Client: The site on this carbon monoxide dehydrogenase from Chloroflexota is largely hydrophobic, with glycine-rich strands beside helices bearing polar and charged groups. How does a minibinder cover the greasy parts without stranding the polar ones?

The target sequence is: MKIANHYTFTAPRERIWPLIYDPAALAGLIPGCEKLEQVSPDEYRGQIQLRLPAVVGTYQTYVKLVEREEPSYCLFEGEVSGGPGSVKGTASFRLEALGEGETLMNYEGQGIISGPLGQLNSRFIEGIANTLIKQGLARLNQQAQK

The starting binder is: SKTDEAFDRALERFERELDKANDRETFLAALDSFVEAVAAALRRDDDDDDEKTREIKESLLAFIIVGFSFAFDFFYFSS

Modelled complex:
Amino acid sequence: MKIANHYTFTAPRERIWPLIYDPAALAGLIPGCEKLEQVSPDEYRGQIQLRLPAVVGTYQTYVKLVEREEPSYCLFEGEVSGGPGSVKGTASFRLEALGEGETLMNYEGQGIISGPLGQLNSRFIEGIANTLIKQGLARLNQQAQK
Amino acid sequence: SKTDEAFDRALERFERELDKANDRETFLAALDSFVEAVAAALRRDDDDDDEKTREIKESLLAFIIVGFSFAFDFFYFSS
Repeated sequence: MKIANHYTFTAPRERIWPLIYDPAALAGLIPGCEKLEQVSPDEYRGQIQLRLPAVVGTYQTYVKLVEREEPSYCLFEGEVSGGPGSVKGTASFRLEALGEGETLMNYEGQGIISGPLGQLNSRFIEGIANTLIKQGLARLNQQAQK
Repeated sequence: SKTDEAFDRALERFERELDKANDRETFLAALDSFVEAVAAALRRDDDDDDEKTREIKESLLAFIIVGFSFAFDFFYFSS
């Protein structure tokens, strides 16, 4: 599965970069994430427990910062596994200052989905991913307005 | 197809619910409803679909969590 898209923030790059460059700070804010432990300078592991009416489960997470070019570019690698399946892959973003007050992000990701979900049409999986990313970026943009 | 339409409707509703979510509890409720709707849309006319349904839900949840962890360092509710 592959995704690639863009988003325009209504905030300067100097406001956006500090919010997104450190996987440990942001991963700790993910709903259901219990704890993300640093296991080396650029590697993190954690556990996510979900207790929802439809689903209860425990998932192991792994995130590695592969490359960082401050203040514009990050490349991440990672994996989530639990129950009957797993997802692993890479994601990157690049920030470009468009002018005073706006920042363009180009992002892309690719991954391998093991288990029942991996048999679905990639259009569905990519649609879910794009929806989540857009919603998260919109929230990040709201935070950058402060 | 009918499956495609059901999926598209589930995704549109999920997006609207995420737009309204302003705390962790509301976000997780939207996620739970979406996972349930997708599992229902993908379910075949089989006899013992409870185990398959659970596997689909768990796999979908893992995918969504990875999407938050890999593509971007996002959060909905930090302030």

Consultant: By matching shape and chemistry locally. Every structure and outcome here is computed, and no affinity is measured. Each variant edits the baseline, the best binder so far.

Client: In L28M/L60F, binder Leu28 starts against target Leu52, and Leu60 against target Leu117. In the model, do these edits tighten or loosen the complex?

Consultant: They loosen the modelled complex. Met28 adds target Pro31 and Phe60 adds target Ile128, while binder Glu58 loses target Pro84. The new side chains may fit less well despite touching more.

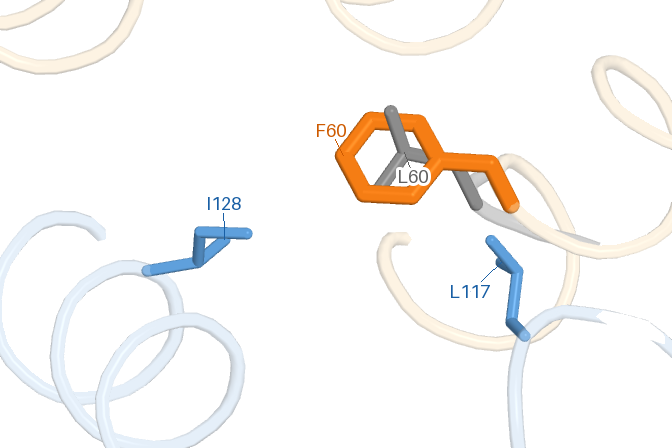
L60F beside target Leu117 and Ile128, with the old side chain gray, the new one orange and target residues blue. These views use one predicted model apiece and draw its polar contacts as dashes; the description keeps to bonds found in a majority of the models.

Client: Binder Glu15 rests on target Thr131, and Phe75 grazes target Leu29 and Arg139. Is E15D/F75Y predicted to bind more strongly?

Consultant: Yes, stronger in the model, and it becomes the baseline. Asp15 keeps Thr131, forms a salt bridge with target Lys134 and hydrogen-bonds to target Gln135. Tyr75 only brushes the target. The shorter acid may place its charge better, though the edits aren't separated.

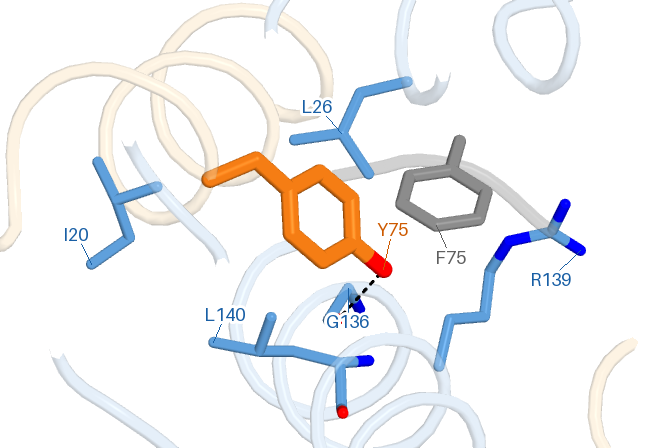
F75Y near target Arg139 and Leu140, with the old binder overlaid on the new pose.

Client: Binder Leu28 touches target Leu52, and Phe34, also in helix 2, touches target Ile128. Does L28M/F34A leave predicted binding intact?

Consultant: No, it impairs predicted binding. Met28 keeps Leu52, but Ala34 has no steady contact. The pose shifts, and binder Leu31 and Asp32 lose Leu52. Removing the ring plausibly unseats the helix, although methionine may contribute.

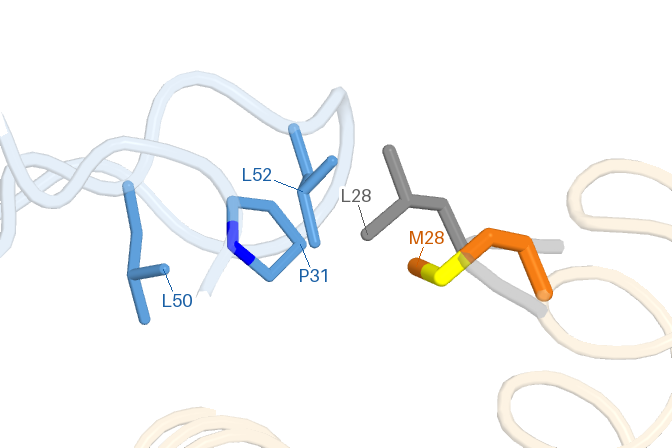
L28M among target Pro31, Leu50 and Leu52.

Client: In binder helix 3, Glu58 contacts target Val55, Tyr59 and Pro84, and Val66 contacts target Val80 and Val87. Is modelled binding impaired by E58F/V66A?

Consultant: No, it's preserved in the model, and the baseline stays. Phe58 spreads onto target Gly57, Gly82 and Gly83 and keeps the backbone hydrogen bond to Tyr59. Ala66 still reaches both valines. Either each edit matters little or they offset each other.

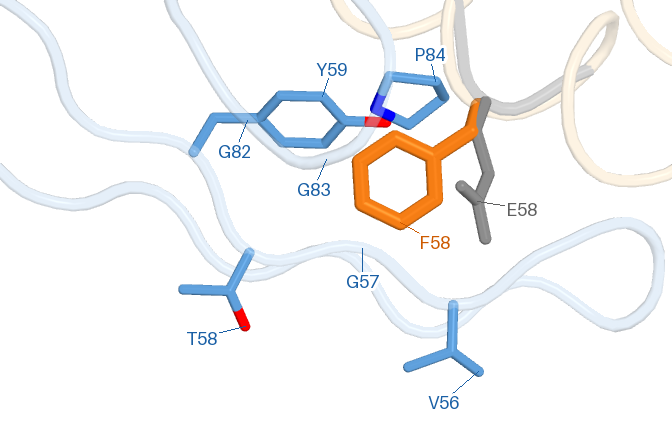
E58F beside target Tyr59, Gly82, Gly83 and Pro84.

Client: The binder's terminal Ser78 and Ser79 have no steady partners. Tell me what S78N/S79Q does to predicted affinity.

Consultant: It leaves predicted affinity about the same, so neither is kept. Asn78 skims target Gly28, Ile30 and Pro31, and Gln79 skims target Gln143. Polar groups at an exposed chain end probably gain little by leaving water.

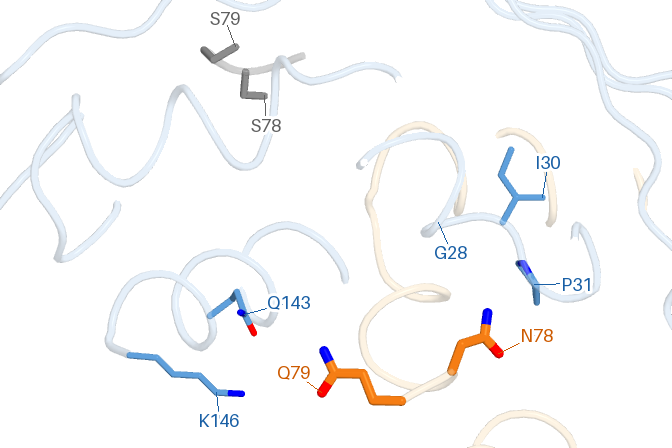
S78N/S79Q near target Pro31 and Gln143, with the old binder overlaid on the new pose.

Client: Binder Phe34 lies on target Ile128, and Leu60 on target Leu117. Hypothetically, would F34V/L60Q make binding worse or better?

Consultant: Far worse, by prediction, and the pose is different. Val34 loses steady contact, while Gln60 hydrogen-bonds to the backbone of target Pro116, Leu117 and Leu120. Those bonds apparently cannot replace hydrophobic packing. Both smaller residues at 34 accompany a displaced binder, though neither is tested alone.

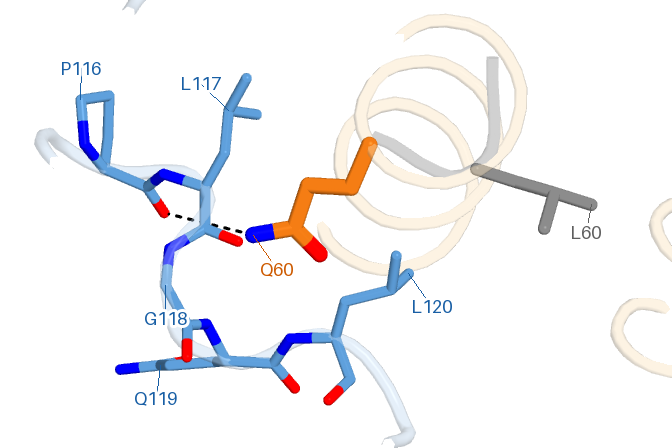
L60Q beside target Pro116, Leu117 and Leu120, with the old binder overlaid on the new pose.

Client: Binder Val66 touches target Val80 and Val87, while Tyr76 has no steady contact. Does V66W/Y76M tighten or loosen the modelled complex?

Consultant: It tightens the modelled complex and becomes the baseline. Trp66 keeps both valines, extends over target Met1, Glu79, Lys88, Gly89 and Gly111, and hydrogen-bonds to the backbone of target Gly78. Met76 grazes target Leu29 and Arg139.

Glycines leave room for a broad ring against the strands. Alanine and valine may both leave that space unused, making tryptophan the likelier contributor.

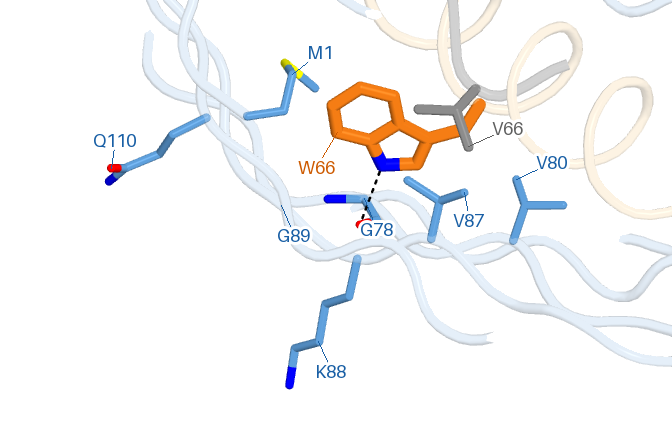
V66W among target Met1, Gly78, Val80, Val87 and Gly89.

Client: Binder Val38 now meets target Phe124, and Tyr75 meets target Leu140. Is V38A/Y75F a stronger binder in the model?

Consultant: No, it's predicted to bind about as well, and isn't kept. Both positions lose steady contact, while binder Leu42 picks up Phe124, perhaps compensating. The tyrosine hydroxyl looks dispensable, which points tentatively to Asp15 for the earlier gain.

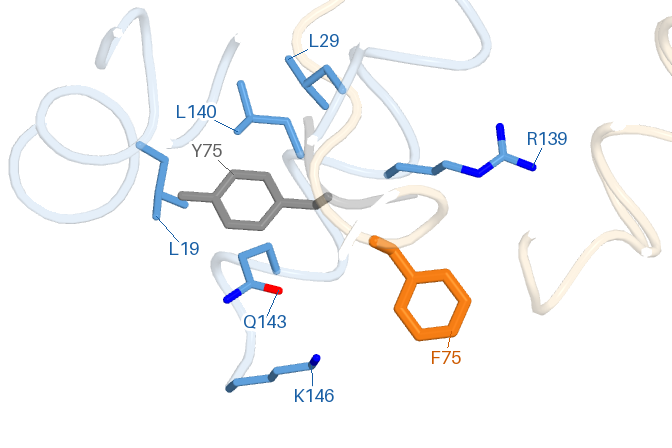
Y75F near target Leu19, Arg139 and Leu140.

Client: In helix 3, binder Arg54 has no steady partner, and Gly67 hardly reaches target Leu132. Does R54Q/G67V leave predicted binding intact?

Consultant: Yes, and it improves predicted binding, giving a new baseline. Val67 nestles against target Ala129 and Leu132, while Gln54 only skirts target Ala54, Val55 and Val56. Valine plausibly fills a hydrophobic gap, and replacing glycine may steady the helix, though neither edit is isolated.

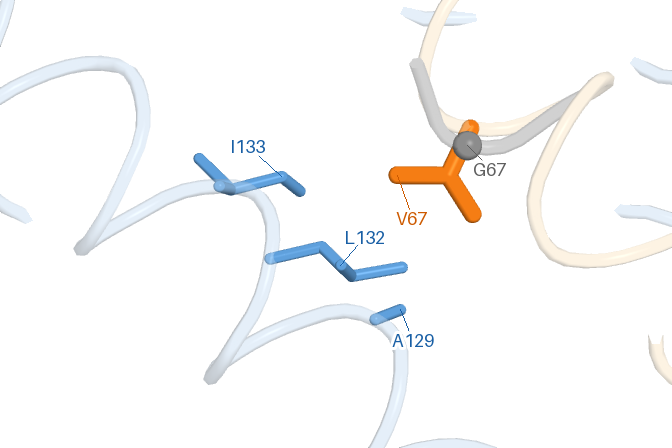
G67V beside target Ala129, Leu132 and Ile133.

Client: Binder Asp73, in a loop, brushes target Gly136 and Leu140, and Phe77 leans on target Arg139. Is modelled binding impaired by D73G/F77Y?

Consultant: No, it's preserved in the model, and the baseline stands. Neither Gly73 nor Tyr77 holds a steady contact, suggesting the original contacts contribute little.

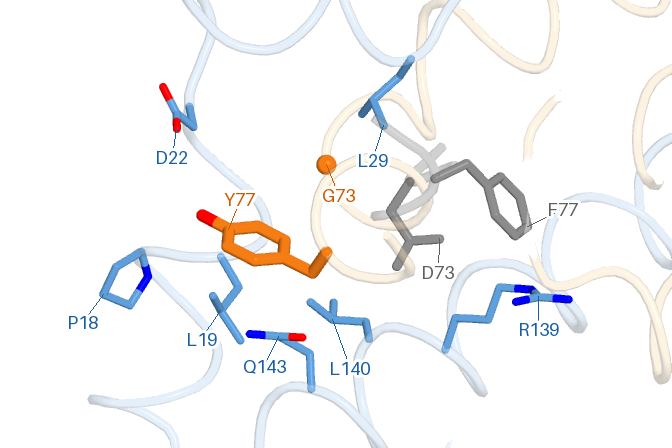
D73G/F77Y near target Leu19, Arg139 and Leu140.

Client: Binder Asp19 hydrogen-bonds to target Gln135, and Phe70 covers target Phe76, Glu77, Gly78, Thr90 and Ala91. What does D19E/F70Y do to predicted affinity?

Consultant: It leaves predicted affinity essentially unchanged, so the baseline stays. Glu19 loses the hydrogen bond, while Tyr70 gains bonds to the backbone of target Gly78 and Gly89. These may cancel, or the new bonds may merely repay the cost of shedding water.

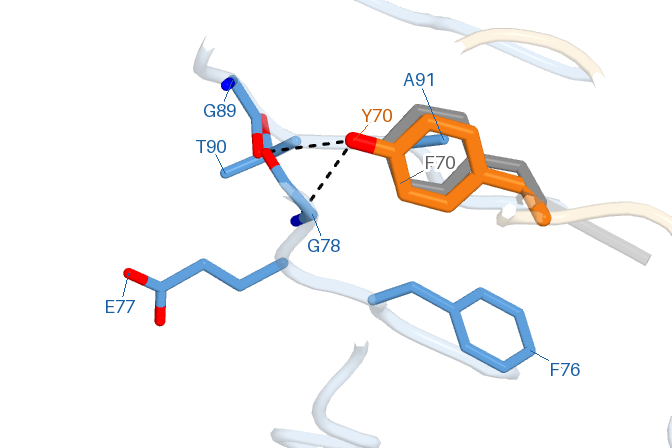
F70Y among target Phe76, Gly78, Gly89 and Ala91.

Client: Binder Val38 touches target Phe124, and Ile65 touches target Ile48, Leu50, Tyr59 and Val80. Hypothetically, would V38S/I65V make binding worse or better?

Consultant: Neither, by prediction, and it isn't adopted. Ser38 lets go of the target, and Val65 retains only Val80. Binder Leu42 again takes up Phe124, but the contacts don't explain why trimming Ile65 is tolerated.

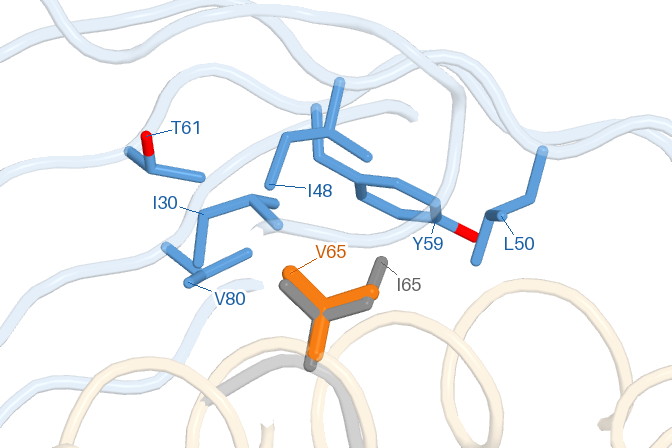
I65V among target Ile48, Leu50, Tyr59 and Val80.

Client: Binder Leu18 packs against target Gln135, with a backbone hydrogen bond to target Arg139. Asp32 contacts target Leu52, Pro53 and Ala54, bonding to the alanine's backbone. Does L18M/D32E tighten or loosen the modelled complex?

Consultant: It loosens the modelled complex. Both replacements keep those contacts, but binder Leu31 loses Leu52, Phe34 loses target Phe124, and Asp15 slips off target Thr131. The longer side chains may disturb their neighbours' fit.

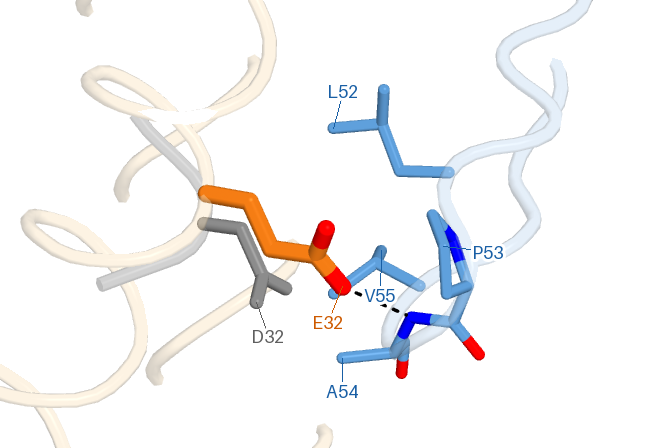
D32E beside target Leu52, Pro53 and Ala54.

Client: Binder Glu36 touches target Ala54, and Gln54 lightly contacts the same loop. Is E36Q/Q54E predicted to be a stronger binder?

Consultant: No, it binds about as well in the model, so the baseline holds. Gln36 keeps Ala54, and Glu54 just grazes it. With no charged partner there, charge probably matters little. That tolerance also hints that Val67 supplies the earlier gain.

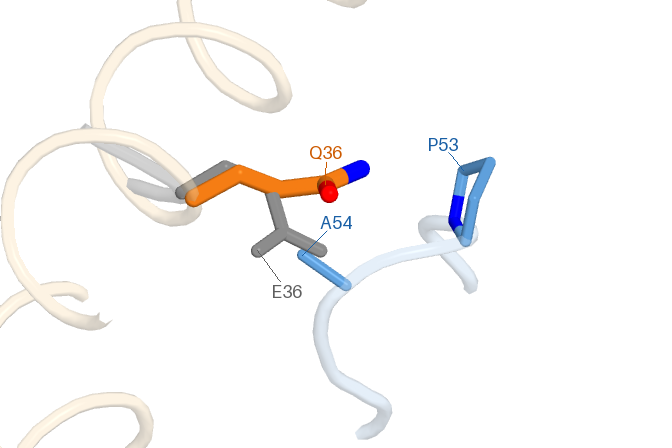
E36Q beside target Pro53 and Ala54.

Client: Binder Leu18 sits against target Gln135, and Glu55 against target Pro84. Does L18S/E55I leave predicted binding intact?

Consultant: No, it impairs predicted binding. Ser18 adds a hydrogen bond to Gln135 and Ile55 adds target Pro116, yet binder Phe34 loses target Phe124 and Val35 loses target Ala54. Since both replacements of Leu18 accompany losses, leucine's shape may help seat the helices, though the partner edits could be responsible.

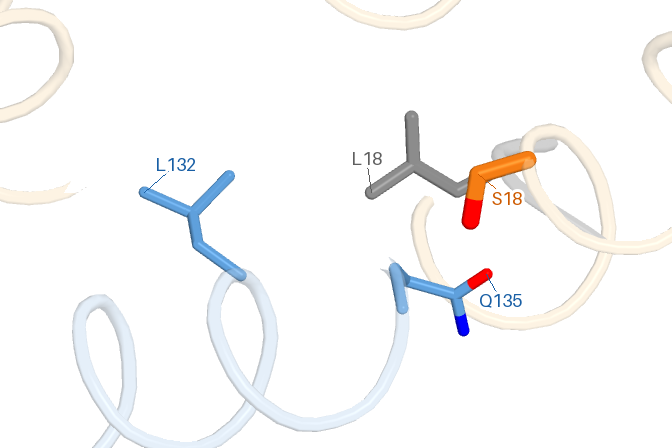
L18S near target Leu132 and Gln135.

Client: Binder Phe14 rests on target Leu132, and Glu55 on target Pro84. Is modelled binding impaired by F14L/E55K?

Consultant: No, it's preserved in the model, and the baseline remains. Leu14 only brushes target Thr131 and Leu132, while Lys55 keeps Pro84. Either charge can presumably rest its carbon chain on proline, and the ring at 14 seems dispensable.

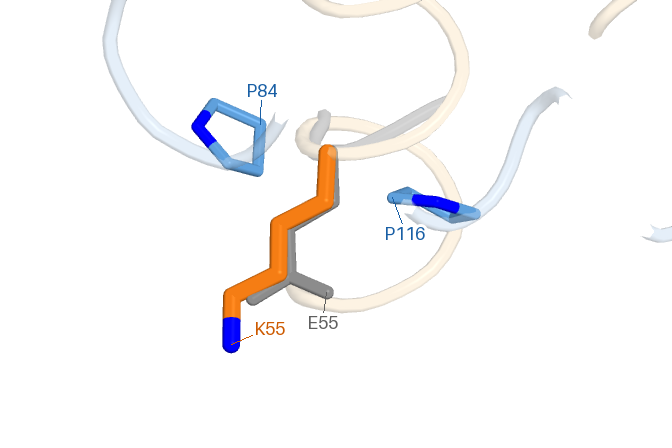
E55K near target Pro84 and Pro116.

Client: Which design comes out best overall?

Consultant: The one carrying E15D/F75Y, V66W/Y76M and R54Q/G67V. It is predicted to bind far better than the start, with a confidently modelled interface.

Its sequence is: SKTDEAFDRALERFDRELDKANDRETFLAALDSFVEAVAAALRRDDDDDDEKTQEIKESLLAFIIWVFSFAFDFYMFSS

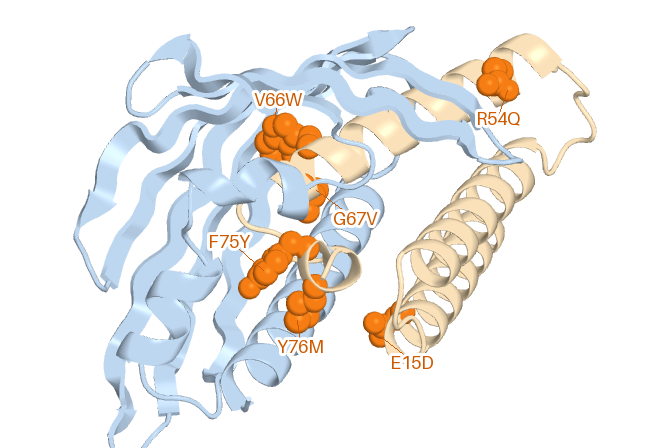
The final complex, with the target pale blue, the binder pale orange and side chains that differ from the start as orange spheres.

Client: So what does this target want from a binder?

Consultant: The predictions favor a hydrophobic helix 3 at the centre: Trp66 over the target's glycine-rich strands, compact Val67 against target Ala129 and Leu132, and Leu60 on target Leu117. Binder Phe63, never edited, lies among target Val87, Ile113, Ile125 and Ile128. Alongside, they favor Phe34 on target Phe124 and Ile128, and an aromatic ring at binder position 70.

At the edges, the predictions favor short acids, with Asp15 by target Gln135 and Asp32 at the backbone of target Ala54, plus leucines at binder positions 18 and 28. Binder positions 36, 38, 54 and 73 and the chain's tail appear tolerant.

Because the edits come in pairs, individual roles remain inferences. Still, the predictions argue against shrinking Phe34, making Leu60 polar or bulkier, swapping those edge leucines for methionine, and adding hydrogen bonds at the expense of hydrophobic fit.